# Nanobody variants against a MoaD/ThiS family protein

The target was a MoaD/ThiS family protein from Thermoprotei.

Target sequence: MRLELITPTTGRVVKEVVLKGTVKLSDVVDAVFNELGVKMRYSDLEPYYLVVINGKQLEEGVRWDIIYLDDDDYVVIIPFASGG

Starting nanobody (VHH), numbered sequentially along the chain: QLQLQESGPGLVKPSETLSLTCTVSGGSISSDYSIWGWIRQPPGKGLEWIGHILSEGIADYNPSLENRVTISVDTSKNQFSLKLSSVTAADTAVYYCARILGVSGDEPEIGYRGQGTLVTVSS

All structures and binding effects described here were computed rather than measured.

## CDR1 and CDR3 at the target surface

Against the target, swapping binder Tyr33 to Arg made for a far worse predicted binder than the starting design. In CDR1, Tyr33 had packed against target Ile53, Lys56, Leu58 and Ile67, while its backbone formed hydrogen bonds with the backbone of target Gln57 and Glu59. The variant could not be placed reliably on the target. A flexible, charged side chain was probably a poor substitute for a ring lying among three aliphatic residues and a lysine.

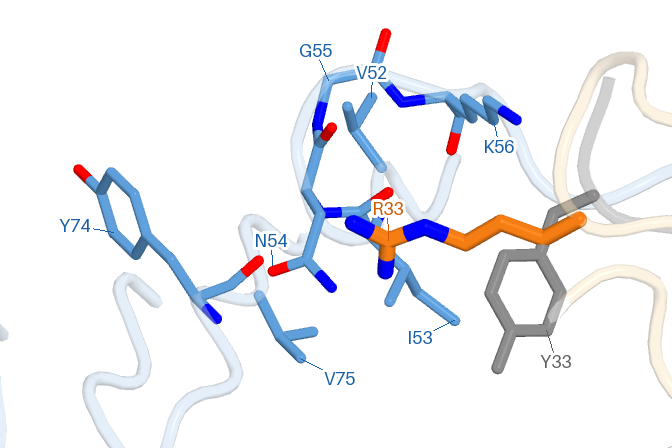
Binder Tyr33 to Arg, overlaid on the earlier pose near target Ile53 and Lys56, with the old side chain gray, the new one orange and target residues blue. Throughout, dashed lines are the polar contacts of just the one model drawn; some don't hold up in repeat predictions, and the text doesn't count them.

If Tyr33 to Asn, Ser34 to Asn, Ser104 to Ile and Glu109 to Tyr were made together, the nanobody was predicted to bind far worse than the incumbent, still the starting design. Binder Ser34 and Glu109 had only grazed target Glu59 and Arg63, respectively, and Ser104 in CDR3 had made no lasting contact. No dependable pose emerged. Replacing the well-packed tyrosine with a small amide was a plausible cause, but the four effects could not be separated.

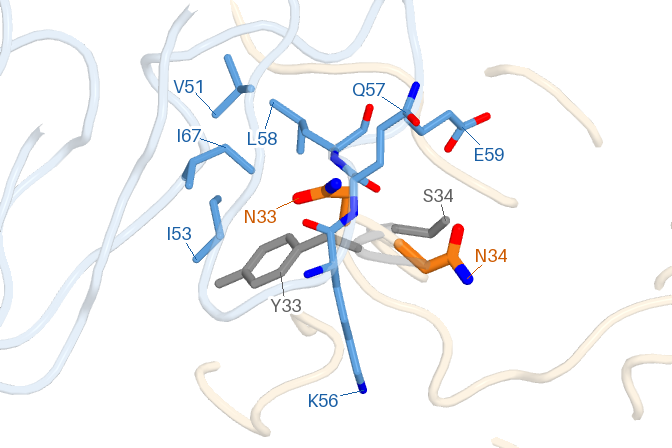
Binder Tyr33 to Asn and Ser34 to Asn, overlaid on the earlier pose near target Ile53, Leu58 and Glu59.

Adding Gly102 to Phe to the binder was expected to make binding much weaker. This CDR3 glycine had lain at the edge of contact with target Arg63 and Ile66, and the variant had no well-defined binding mode. There may have been too little room for a ring, or the loop may have needed a backbone shape that glycine adopts more easily than other residues.

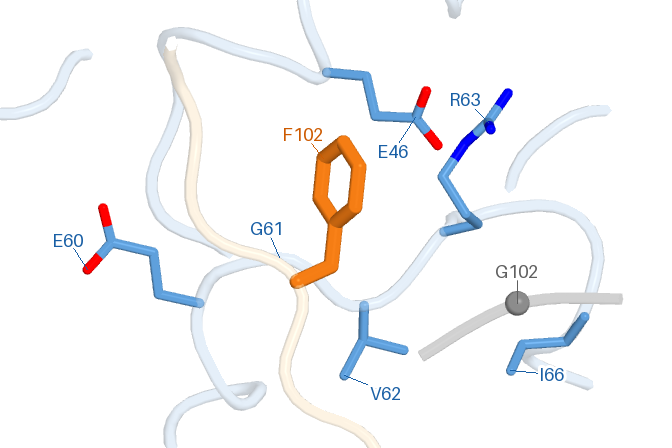
Binder Gly102 to Phe, overlaid on the earlier pose near target Arg63 and Ile66.

Binder Ile35 to Leu likely disfavored complex formation, and by a wide predicted margin. The CDR1 isoleucine had rested on target Ile66 and Ile67, whereas the leucine variant gave no trustworthy complex. Because the two side chains are isomers of similar hydrophobicity, the result pointed to shape. Branching at the first side-chain carbon, which leucine lacks, may have suited the packing or the local backbone.

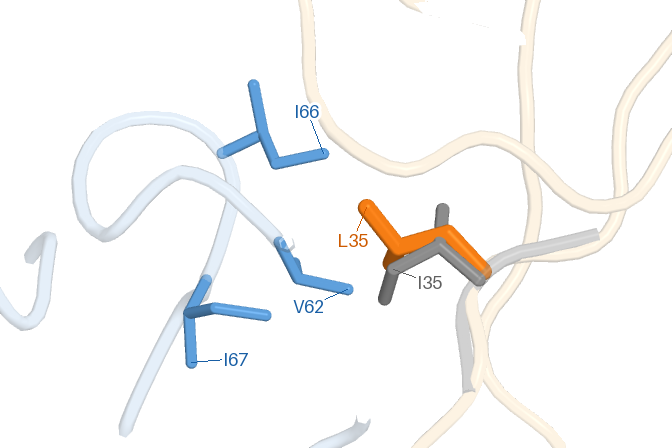
Binder Ile35 to Leu, overlaid on the earlier pose near target Val62, Ile66 and Ile67.

## CDR1 along target Ile53 to Glu59

The variant combining Asp32 to Gly, Tyr33 to Arg, Ser34 to Ala and Ile35 to Val, set against the incumbent, was a weaker predicted binder. Binder Arg33 kept the packing on target Ile53 but lost the tyrosine's other contacts, instead forming a salt bridge with target Asp73 and a hydrogen bond to the backbone of target Tyr68. Binder Val35 retained only target Ile66, and binder positions 32 and 34 lost their light contacts.

Elsewhere, binder Ile58 gained packing on target Thr22, while binder Ser30 lost its backbone hydrogen bond to target Lys56. The new interactions apparently did not repay the loss of backbone pairing along CDR1, although no single swap could be held responsible.

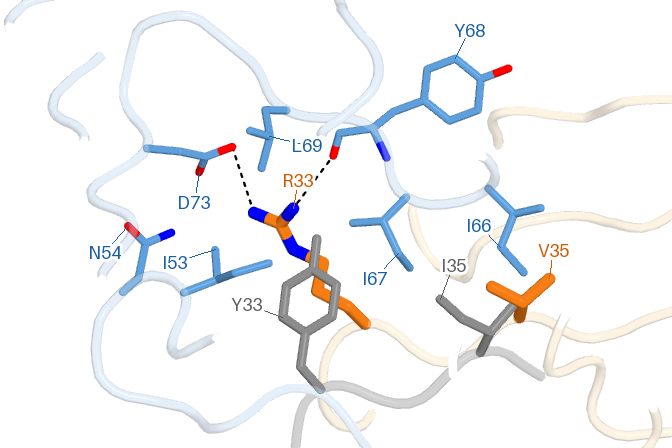
Binder Tyr33 to Arg and Ile35 to Val, with target Ile53, Ile66, Tyr68 and Asp73.

Against the target, binder Ser34 to Asn alone made for a much poorer binder in the prediction. The serine had brushed target Glu59, and with asparagine the placement of the nanobody became uncertain. So light a contact did not explain so large a loss.

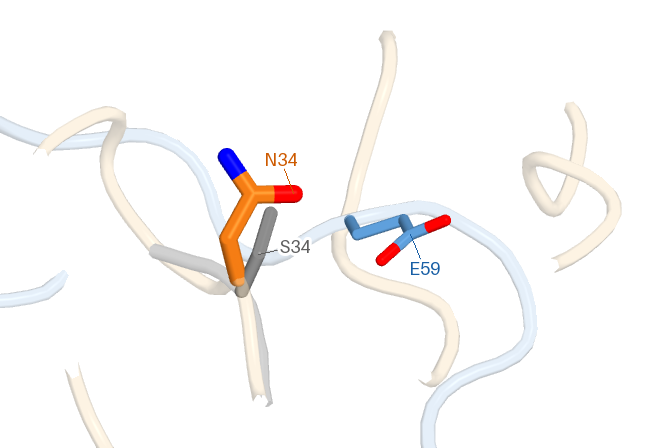
Binder Ser34 to Asn, overlaid on the earlier pose near target Glu59.

If binder Tyr33 to Phe was made, the nanobody was expected to bind far worse. Phenylalanine kept the ring that had lain against target Ile53, Lys56, Leu58 and Ile67, yet no reliable complex resulted. This suggested that the hydroxyl mattered too. The contacts did not show how, since the tyrosine's hydrogen bonds to the target came from its backbone.

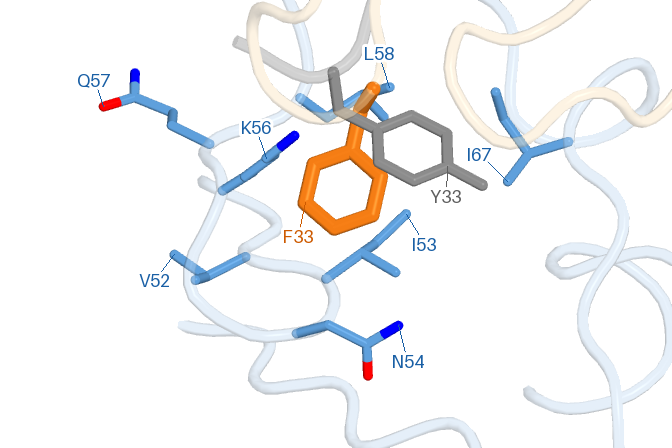
Binder Tyr33 to Phe, overlaid on the earlier pose near target Ile53, Lys56, Leu58 and Ile67.

Introducing Asp32 to Ser into the binder was predicted to weaken binding greatly. The aspartate had made only marginal contact with target Lys56 and Gln57, and the variant did not settle into a clear pose. The swap removed a negative charge near a lysine, but no salt bridge had been present, so the contacts left the loss unexplained.

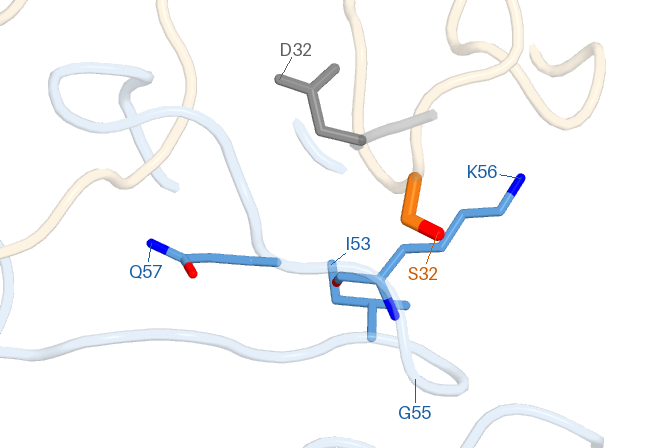
Binder Asp32 to Ser, overlaid on the earlier pose near target Lys56 and Gln57.

## The loops around target Gly61 to Tyr68

Together, binder Tyr33 to Leu, Ile35 to Val, Asp60 to Arg and Leu101 to Trp likely disfavored complex formation, with a large computed loss. In CDR3, Leu101 had packed against target Gly61 and Val62 and paired backbone to backbone with target Arg63. In CDR2, Asp60 had scarcely reached target Tyr68. No convincing arrangement remained. Loss of the tyrosine ring and the added bulk of tryptophan were both plausible causes, but three packing residues had changed at once.

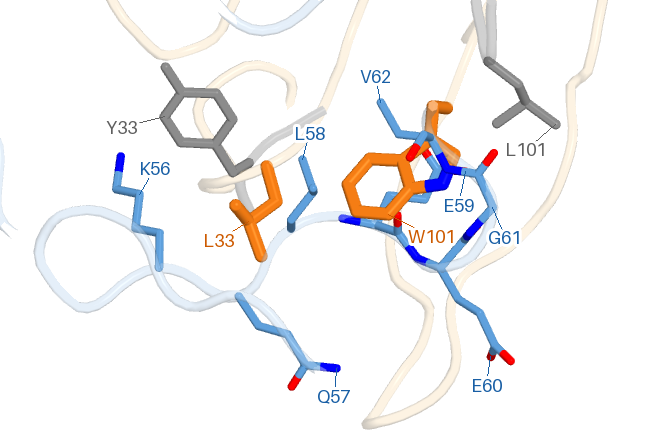
Binder Leu101 to Trp and Tyr33 to Leu, overlaid on the earlier pose near target Lys56, Leu58, Gly61 and Val62.

The Ile58 to Gln variant, compared with the incumbent, was modelled as a far weaker binder. This CDR2 isoleucine had lightly touched target Thr22 and Tyr68, and the variant could not be positioned with confidence. A nonpolar side chain may have suited the threonine methyl and tyrosine ring better than an amide, though the contact was small for such an effect. The starting design remained the incumbent.

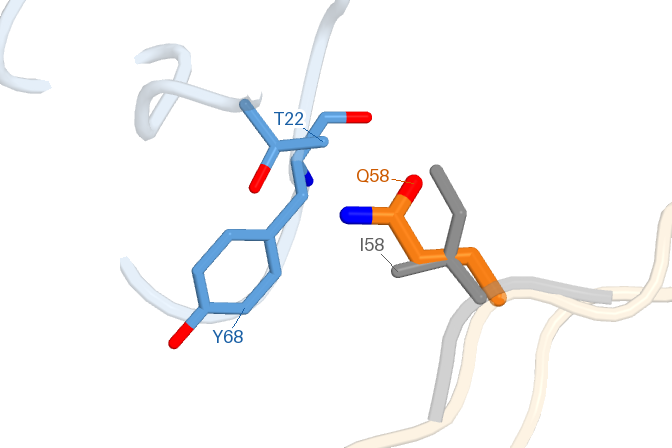
Binder Ile58 to Gln, overlaid on the earlier pose near target Thr22 and Tyr68.

## The neighbors of binder Tyr33

Against the target, binder Asp32 to Gly made for a better predicted binder, and this variant became the incumbent. Glycine kept the same faint contact with target Lys56 and Gln57. Removal of the charge was an insufficient explanation, because serine had also removed it and fared badly. Glycine's backbone freedom may instead have helped neighboring Tyr33 and Ser34 settle against the target. In the new incumbent, binder Ser34 formed a hydrogen bond with target Glu59.

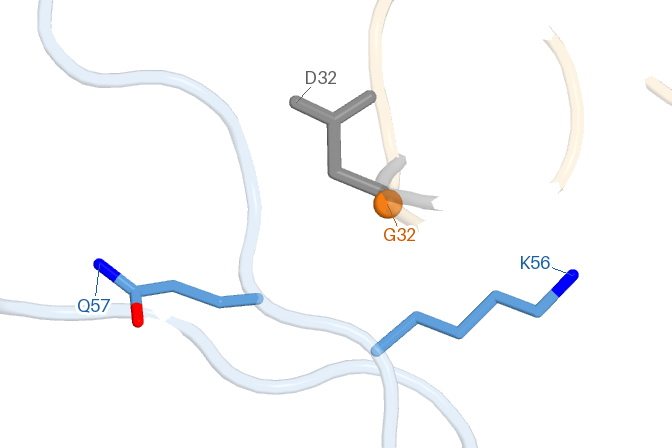
Binder Asp32 to Gly, with target Lys56 and Gln57.

If Ser34 to Asn was made on this Gly32 background, the nanobody was predicted to bind far worse, and the swap was not kept. It replaced the serine that now bonded to target Glu59 and left no credible pose. The longer amide may have fitted poorly in this version of the loop. Loss of the hydrogen bond was unlikely to be the whole reason, since the swap had also failed before that bond appeared.

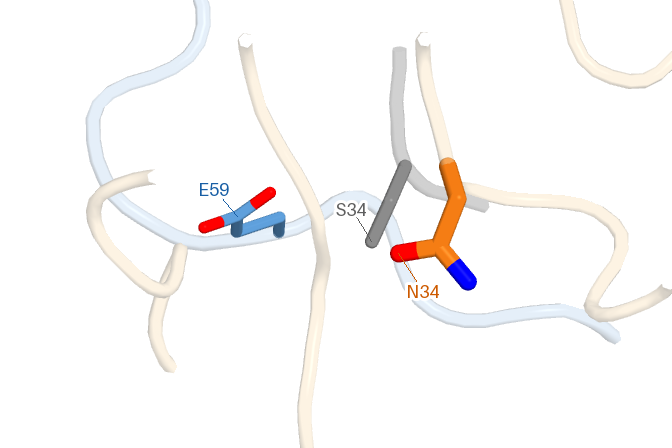
Binder Ser34 to Asn, overlaid on the earlier pose beside target Glu59.

Adding Ile35 to Val to the binder was expected to make binding tighter, and it was carried forward with Gly32. Valine still rested on target Ile66 but no longer on target Ile67, so the gain did not come from more contact at this position. Valine keeps isoleucine's branching next to the backbone and is one carbon smaller. Together with the leucine result, this suggested that a compact, β-branched side chain fitted best.

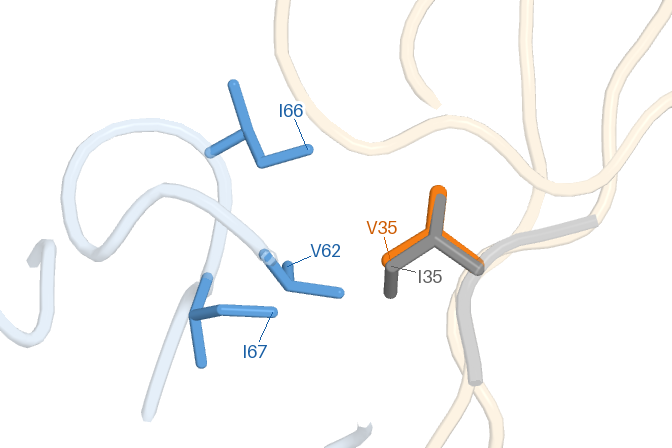
Binder Ile35 to Val, with target Val62, Ile66 and Ile67.

## The interface rim and CDR3

The combination of binder Ser34 to Asn, Glu56 to Ser, Gly105 to Arg and Ile110 to Val likely favored complex formation, according to the prediction, and all four swaps entered the incumbent. Binder Asn34 only skimmed target Glu59, giving up the serine's hydrogen bond. In CDR2, Ser56 lost the glutamate's slight contact with target Asn54, while CDR3 positions 105 and 110 had no stable target contact before or after. The unchanged binder Leu54 gained packing on target Ile67.

That added hydrophobic contact may have contributed, but no individual swap could be credited. Since Asn34 had twice failed alone, its effect appeared to depend on context, perhaps on Val35 or on the accompanying swaps.

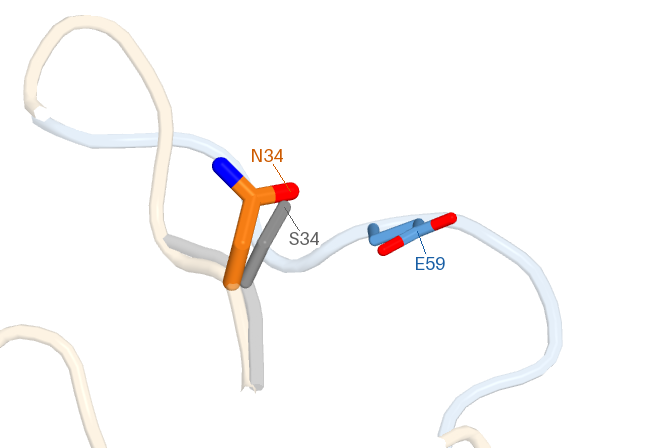
Binder Ser34 to Asn, with target Glu59.

The variant carrying Tyr33 to Val, Leu101 to Phe, Gly102 to Val and Tyr112 to Lys, set against the new incumbent, was a far weaker predicted binder and was dropped. Its position on the target was unresolved. Binder Tyr112 had made only glancing contact with target Glu59, but binder Tyr33 and Leu101 had each supplied both packing and backbone hydrogen bonds. Shrinking the residue at binder position 33 or enlarging the one at 102 could have sufficed, given the earlier single swaps there, though neither was isolated here.

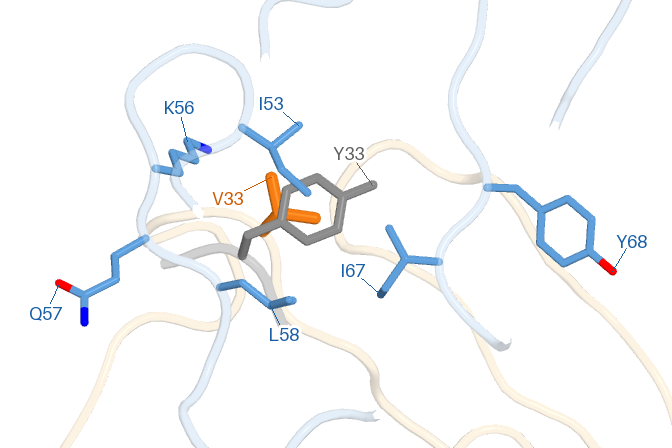
Binder Tyr33 to Val, overlaid on the earlier pose near target Ile53, Lys56, Leu58 and Ile67.

Against the target, binder Leu101 to Lys left predicted binding about unchanged, and the incumbent kept its leucine. Lysine preserved the packing on target Gly61 and Val62 and the backbone pairing with target Arg63, and added a hydrogen bond to the backbone of target Glu60. Its aliphatic stem probably stood in for leucine, while the new bond may have been offset by the cost of ordering and partly desolvating a charged side chain.

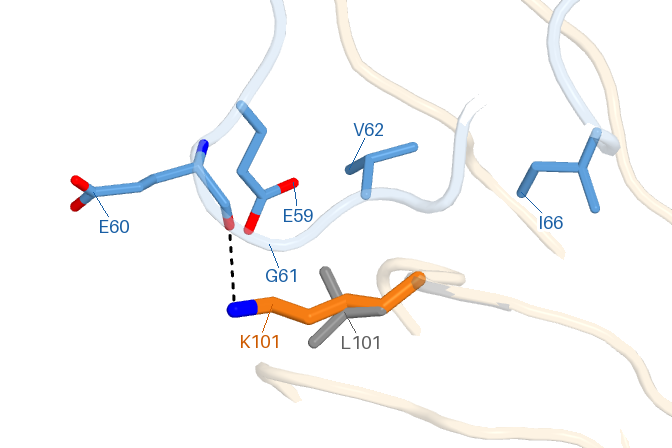
Binder Leu101 to Lys, with target Glu60, Gly61 and Val62.

## The interface as a whole

The best design carried Asp32 to Gly, Ser34 to Asn, Ile35 to Val, Glu56 to Ser, Gly105 to Arg and Ile110 to Val. It was predicted to bind far better than the starting nanobody, and its interface was modelled with confidence.

Final sequence: QLQLQESGPGLVKPSETLSLTCTVSGGSISSGYNVWGWIRQPPGKGLEWIGHILSSGIADYNPSLENRVTISVDTSKNQFSLKLSSVTAADTAVYYCARILGVSRDEPEVGYRGQGTLVTVSS

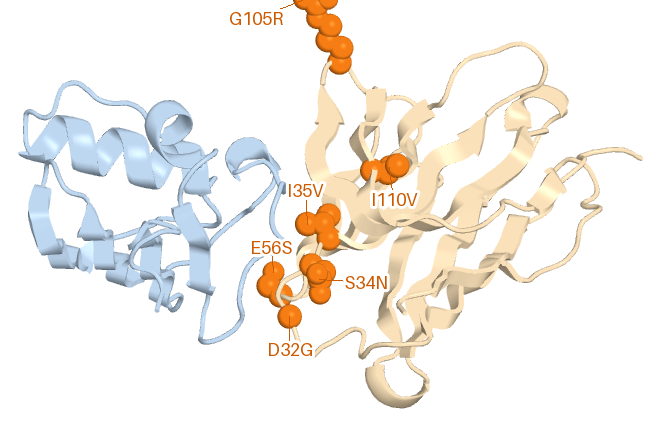
The whole final complex, with the target pale blue, the binder pale orange and side chains that differ from the start as orange spheres.

The predictions favored a binder that paired its backbone with the target loop from Lys56 to Arg63 and covered the adjoining nonpolar side chains. Binder Tyr33 did both, lying on target Ile53, Lys56, Leu58 and Ile67 and bonding to the backbone of target Gln57 and Glu59, while binder Ser30 added a backbone hydrogen bond to target Lys56. Around the tyrosine, the preferred residues were glycine at position 32 and a small, β-branched valine at position 35, facing target Ile66.

In CDR2, the favored design placed His52 on target Ile66, with the aliphatic Leu54 on target Ile67 and Tyr68, and binder Ile58 on target Thr22 and Tyr68. In CDR3, the positive Arg99 formed a salt bridge with target Glu59. Binder His52, Leu54 and Arg99 were never varied, so their roles rested on modelled contacts alone. Binder position 101 accepted either leucine or lysine, each offering an aliphatic stretch to target Gly61 and Val62.

The predictions disfavored every variant that replaced binder Tyr33, even with phenylalanine. They also argued against bulk at binder position 102, leucine at 35, serine at 32 and glutamine at 58. Asparagine at binder position 34 was tolerated only in the final combination and was disfavored both times it was introduced alone.